Fitting a nanobody to the lectin domain of SD1-29

How does a binder cover a surface where oily side chains lie among charged groups and exposed backbone? Burying nonpolar surface is favorable, but each polar group taken out of water needs a new partner. This is the problem posed by a site on the bulb-type lectin domain of SD1-29, a G-type lectin S-receptor-like serine/threonine-protein kinase from Arabidopsis thaliana.

Target sequence: AINTSSPLSIRQTLSSPGGFYELGFFSPNNTQNQYVGIWFKKIVPRVVVWVANRDTPVTSSAANLTISSNGSLILLDGKQDVIWSTGKAFTSNKCHAELLDTGNFVVIDDVSGNKLWQSF

Starting nanobody: QVQLQESGGGLVQAGGSLRLSCAASGSISSINAFGWYRQAPGKEREFVAAITSDDNTAYRDSVKGRFTISRDNAKNTVYLQMNSLKPEDTAVYYCAAFHDDDKKNAPYWGQGTQVTVSS

All structures and outcomes here are computed predictions, plausible but untested by experiment. Residues are numbered sequentially along each chain, not by an antibody scheme. Each trial modifies the parent, the best design so far, beginning with a nanobody that has no reliable placement on the target.

Trial 1. Problem: Classify the predicted effect of N56L+A58Y+D100Q+D101Q on binding as increased, decreased or unchanged. Solution: Decreased. The replacements add nonpolar bulk to CDR2 and remove two negative charges from CDR3. Neither design docks convincingly, so contacts cannot explain the drop. The parent stays.

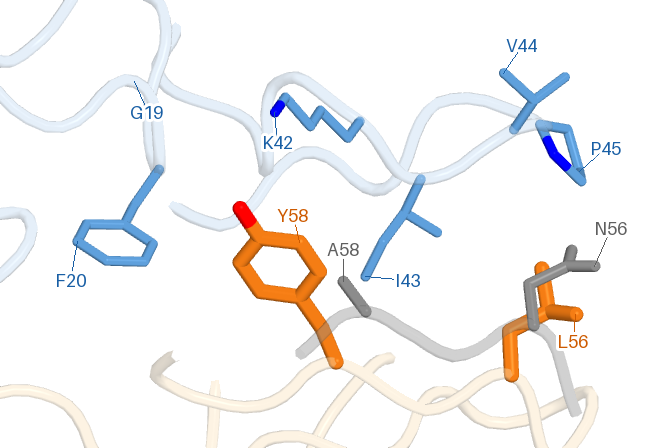
A58Y and N56L appear with old side chains in gray, new ones in orange and target residues, including Phe20, Lys42, Ile43 and Val44, in blue. Throughout, dashed lines are the polar contacts of just the one model drawn; the text follows the consensus of the predictions, so the two can differ.

Trial 2. Problem: Say whether H99R+D100S+K104I+N105P raises predicted binding. Solution: It doesn't; binding is about flat. Rearranging the charges of CDR3 and adding a rigid proline leaves the placement just as unresolved, and the parent is retained.

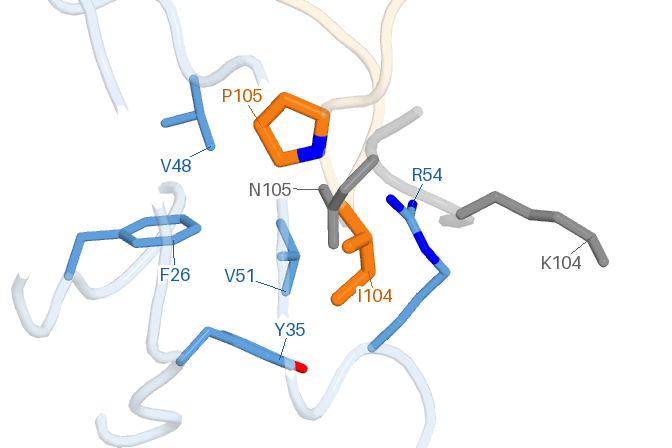
N105P and K104I are shown with target Phe26, Tyr35, Val48, Val51 and Arg54, the old binder overlaid on the new pose.

Trial 3. Problem: Up, down or flat: modelled binding after N56T? Solution: Down. A CDR2 amide gives way to a branched, hydroxyl-bearing side chain. Without a trustworthy complex the cause is unclear, and the binder keeps Asn56.

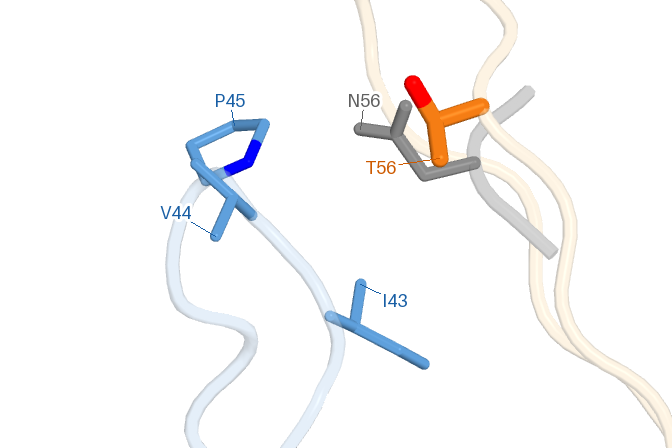
N56T is shown with target Ile43, Val44 and Pro45.

Trial 4. Problem: Is the N32D+T52N+D100E+P107R variant expected to hold the target more tightly? Solution: Seemingly yes, and it becomes the parent. A defined complex now emerges. In CDR3, Glu100 lies against target Val51 and forms a salt bridge with target Arg54, perhaps helped by its longer reach than aspartate. Binder Arg107 hydrogen-bonds to the backbone of target Thr102 and rests on target Phe120. Asn52 in CDR2 meets target Ile43 and Val47, while Asp32 in CDR1 only grazes that valine. No single replacement can claim the gain.

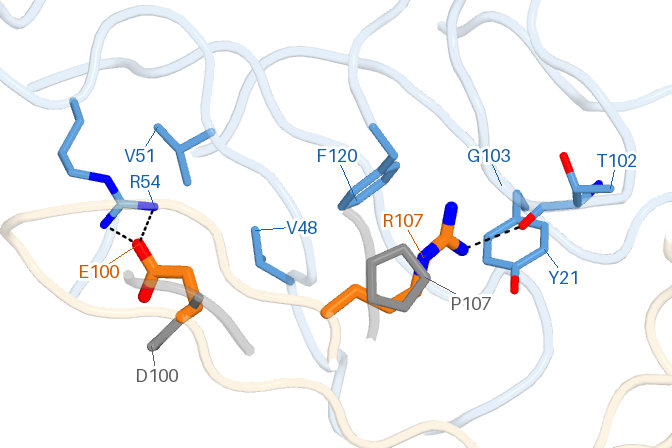
D100E and P107R are shown with target residues including Val51, Arg54, Thr102 and Phe120.

Trial 5. Problem: The claim is that K103W+R107F is a better predicted binder than the parent. Agree or disagree? Solution: Disagree; it is predicted to bind far worse and is dropped. The defined placement disappears. Binder Lys103 only brushes target Arg54 in the parent, whereas binder Arg107 makes a hydrogen bond that a phenylalanine side chain cannot supply. That loss is a plausible cause, although the bulky tryptophan may contribute.

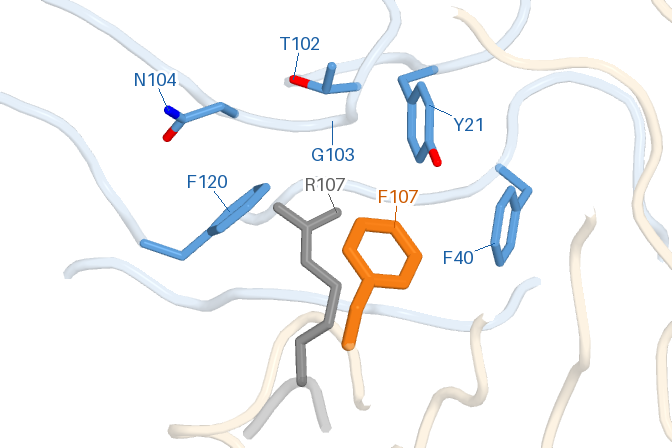
R107F is shown with target residues including Tyr21, Thr102 and Phe120.

Trial 6. Problem: Can you tell how computed binding shifts, if at all, with D54Y+E100I? Solution: It shifts sharply upward, giving a new parent. In CDR2, Asp54 hardly reaches target Pro45, but Tyr54 covers both that proline and target Val47. In CDR3, Ile100 gives up the salt bridge and settles against target Val48, Val49 and Trp50. Elsewhere, binder Asn52 gains a hydrogen bond to the backbone of target Pro45, binder Asn56 meets target Val44, and binder Phe98 meets target Tyr21. Covering this nonpolar stretch probably outweighs the lost ion pair, though the two replacements are not tested separately.

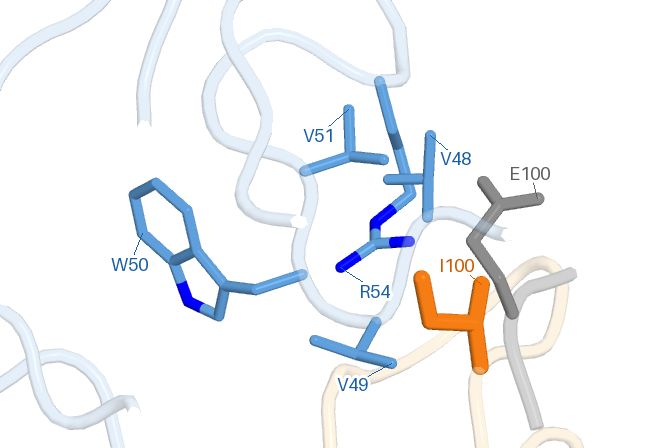
E100I is shown with target Val48, Val49, Trp50, Val51 and Arg54.

Trial 7. Problem: Is predicted binding increased, decreased or unchanged by A50F+F98E? Solution: Greatly decreased, so the parent stands. Its small CDR2 residue Ala50 sits against target Phe40, and its CDR3 residue Phe98 nestles among target Tyr21, Phe40, Val49 and Phe120. The variant has no dependable fit. Crowding at position 50, a charge among aromatic rings at position 98, or both could be responsible.

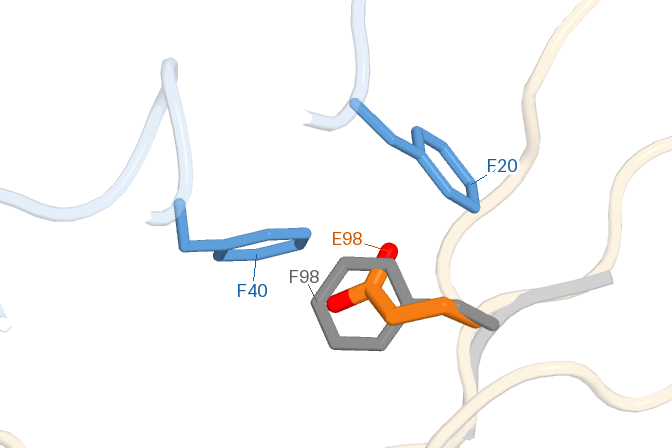
F98E is shown with target Phe20 and Phe40, the old binder overlaid on the new pose.

Trial 8. Problem: Say whether K103Y+N105E raises modelled binding. Solution: It doesn't; it lowers it steeply, and the parent remains. Binder Lys103 makes little contact, but Asn105, also in CDR3, leans on target Trp50 and hydrogen-bonds to target Arg54 and the backbone of target Val51. An amide both donates and accepts hydrogen bonds, while a carboxylate only accepts. This may be why the variant no longer docks reliably, though the tyrosine cannot be excluded.

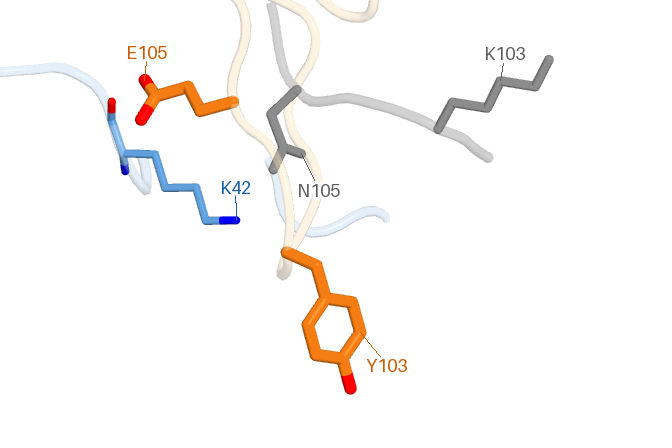
N105E and K103Y are shown with target Lys42, the old binder overlaid on the new pose.

Trial 9. Problem: Up, down or flat: predicted binding after I100S+N105P? Solution: Far down, and neither replacement is kept. The placement becomes uncertain. Serine is small and polar where binder Ile100 covers target Val48, Val49 and Trp50. Proline lacks the hydrogen-bonding side chain of binder Asn105 and constrains the loop. Either change could undo the fit.

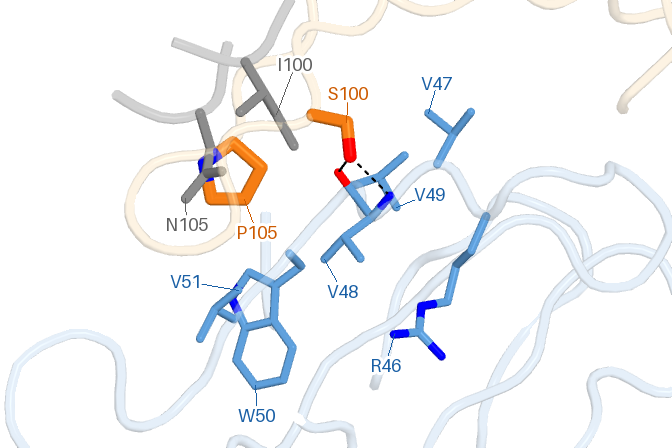
N105P and I100S are shown with target Arg46 through Val51, the old binder overlaid on the new pose.

Trial 10. Problem: Does the A50F+N56H+A58I+F98W variant hold the target more tightly? Solution: Seemingly not; its predicted grip loosens greatly, and the parent stays. In the parent, Ala50 and Phe98 share target Phe40, Asn56 hydrogen-bonds to the backbone of target Val44, and Ala58 touches target Ile43. All four side chains grow and no credible complex remains, which suggests overcrowding without showing where.

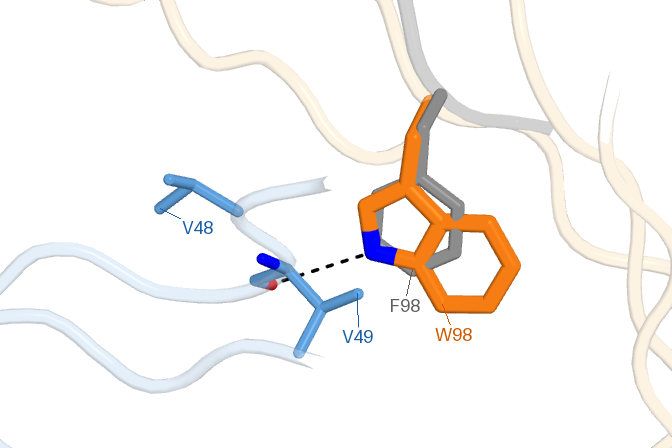
F98W is shown with target Val48 and Val49, the old binder overlaid on the new pose.

Trial 11. Problem: The claim is that A58D improves on the parent's predicted binding. Agree or disagree? Solution: Agree; it is predicted to bind better and becomes the parent. Asp58 in CDR2 keeps alanine's contact with target Ile43 and adds a salt bridge to target Lys42. This lone replacement earns the credit, most likely through the pairing of opposite charges.

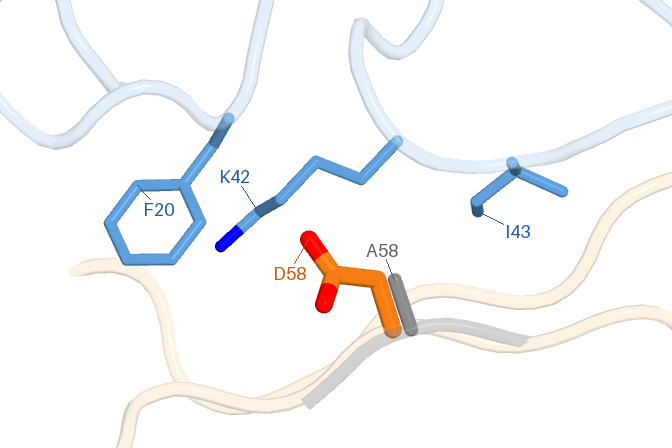
A58D is shown with target Phe20, Lys42 and Ile43.

Trial 12. Problem: How does computed binding shift, if at all, with R107Q? Solution: It doesn't shift appreciably, so the parent keeps Arg107. Glutamine likewise hydrogen-bonds to the backbone of target Thr102 and lies on target Phe120. The positive charge seems dispensable when a long polar side chain preserves these contacts.

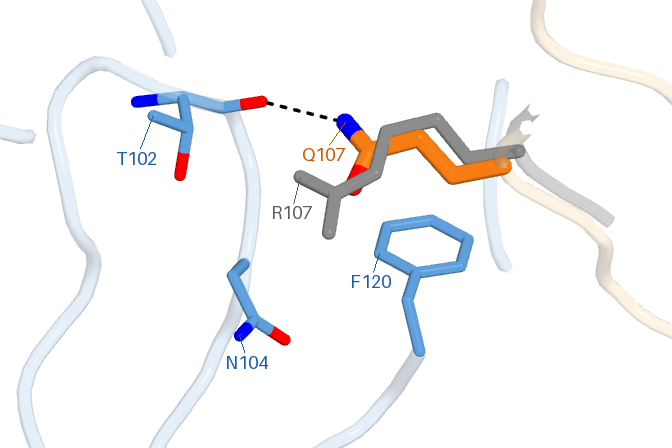
R107Q is shown with target Thr102, Asn104 and Phe120.

Trial 13. Problem: Classify predicted binding after N105V+R107Q as increased, decreased or unchanged. Solution: Greatly decreased, and the parent holds. Binder Val105 touches target Val51 and Arg54 but loses asparagine's hydrogen bonds to them and its contact with target Trp50. Binder Gln107 still meets target Phe120, now without the bond to target Thr102. Other contacts rearrange: binder Arg45 reaches target Thr102, for example, while binder Ala33, Phe47 and Tyr54 part from target Phe40, Tyr21 and Val47, respectively. Since R107Q alone is about neutral, N105V is the likely cause, by itself or in combination.

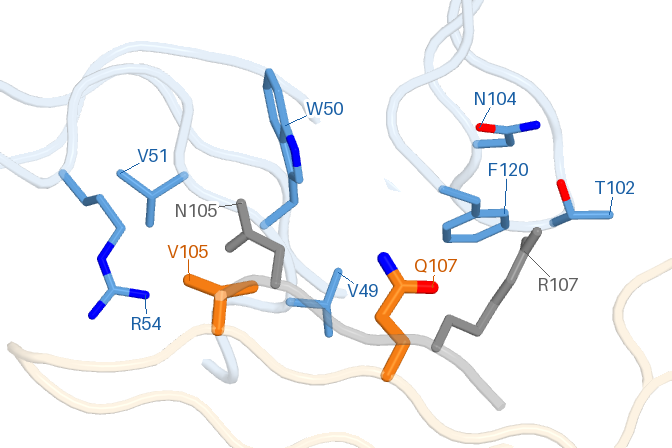
N105V and R107Q are shown with target residues including Trp50, Val51, Arg54, Thr102 and Phe120.

Trial 14. Problem: Say whether N52Y+Y54M+A106L+R107I raises predicted binding. Solution: It doesn't; it lowers it severely, and the variant is set aside. Its position on the target is unresolved. The replacements remove binder Asn52 and Arg107, both bonded to target backbone, along with the ring covering target Pro45 and Val47. They also enlarge binder Ala106, which only skims target Phe120. Their individual effects cannot be separated.

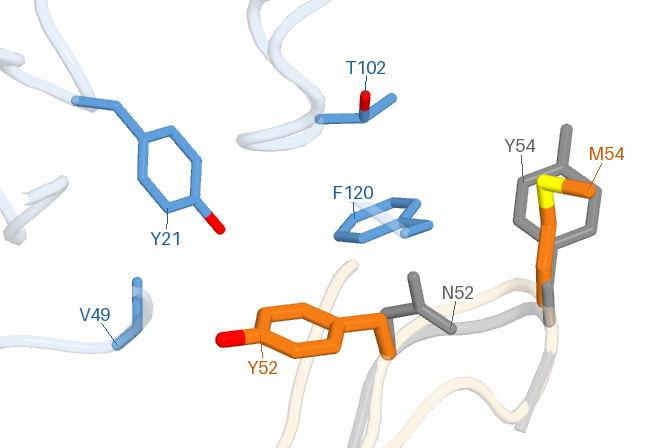
N52Y and Y54M are shown with target Tyr21, Val49, Thr102 and Phe120, the old binder overlaid on the new pose.

The best design comes from trial 11 and carries N32D+T52N+D54Y+A58D+D100I+P107R. Its interface is confidently modelled, and it is predicted to bind far better than the starting nanobody.

Final sequence: QVQLQESGGGLVQAGGSLRLSCAASGSISSIDAFGWYRQAPGKEREFVAAINSYDNTDYRDSVKGRFTISRDNAKNTVYLQMNSLKPEDTAVYYCAAFHIDDKKNARYWGQGTQVTVSS

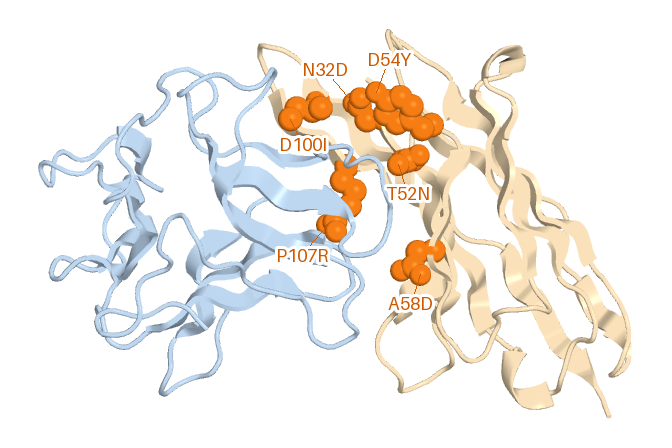
The final complex shows the target in pale blue, the binder in pale orange and the side chains that differ from the start as orange spheres.

What, then, does this target want? The predictions favor nonpolar cover for its nonpolar surface: binder Phe98 among target Tyr21, Phe40, Val49 and Phe120, binder Tyr54 over target Pro45 and Val47, and binder Ile100, which in the final complex lies on target Trp50 and Val51. The binder's small Ala33 and Ala50 accommodate target Phe40, while framework Tyr37, Phe47 and Arg60 border target Phe20 and Tyr21.

They also favor well-placed polar partners: binder Asn52, Asn56 and especially Asn105 for hydrogen bonds to target backbone, arginine or glutamine at binder position 107, and binder Asp58 opposite target Lys42. They disfavor losing the amide at binder position 105. Less certainly, because these replacements come in groups, they argue against bulk at binder position 50, a charge or larger ring at 98, a small polar residue at 100 and a purely nonpolar side chain at 107.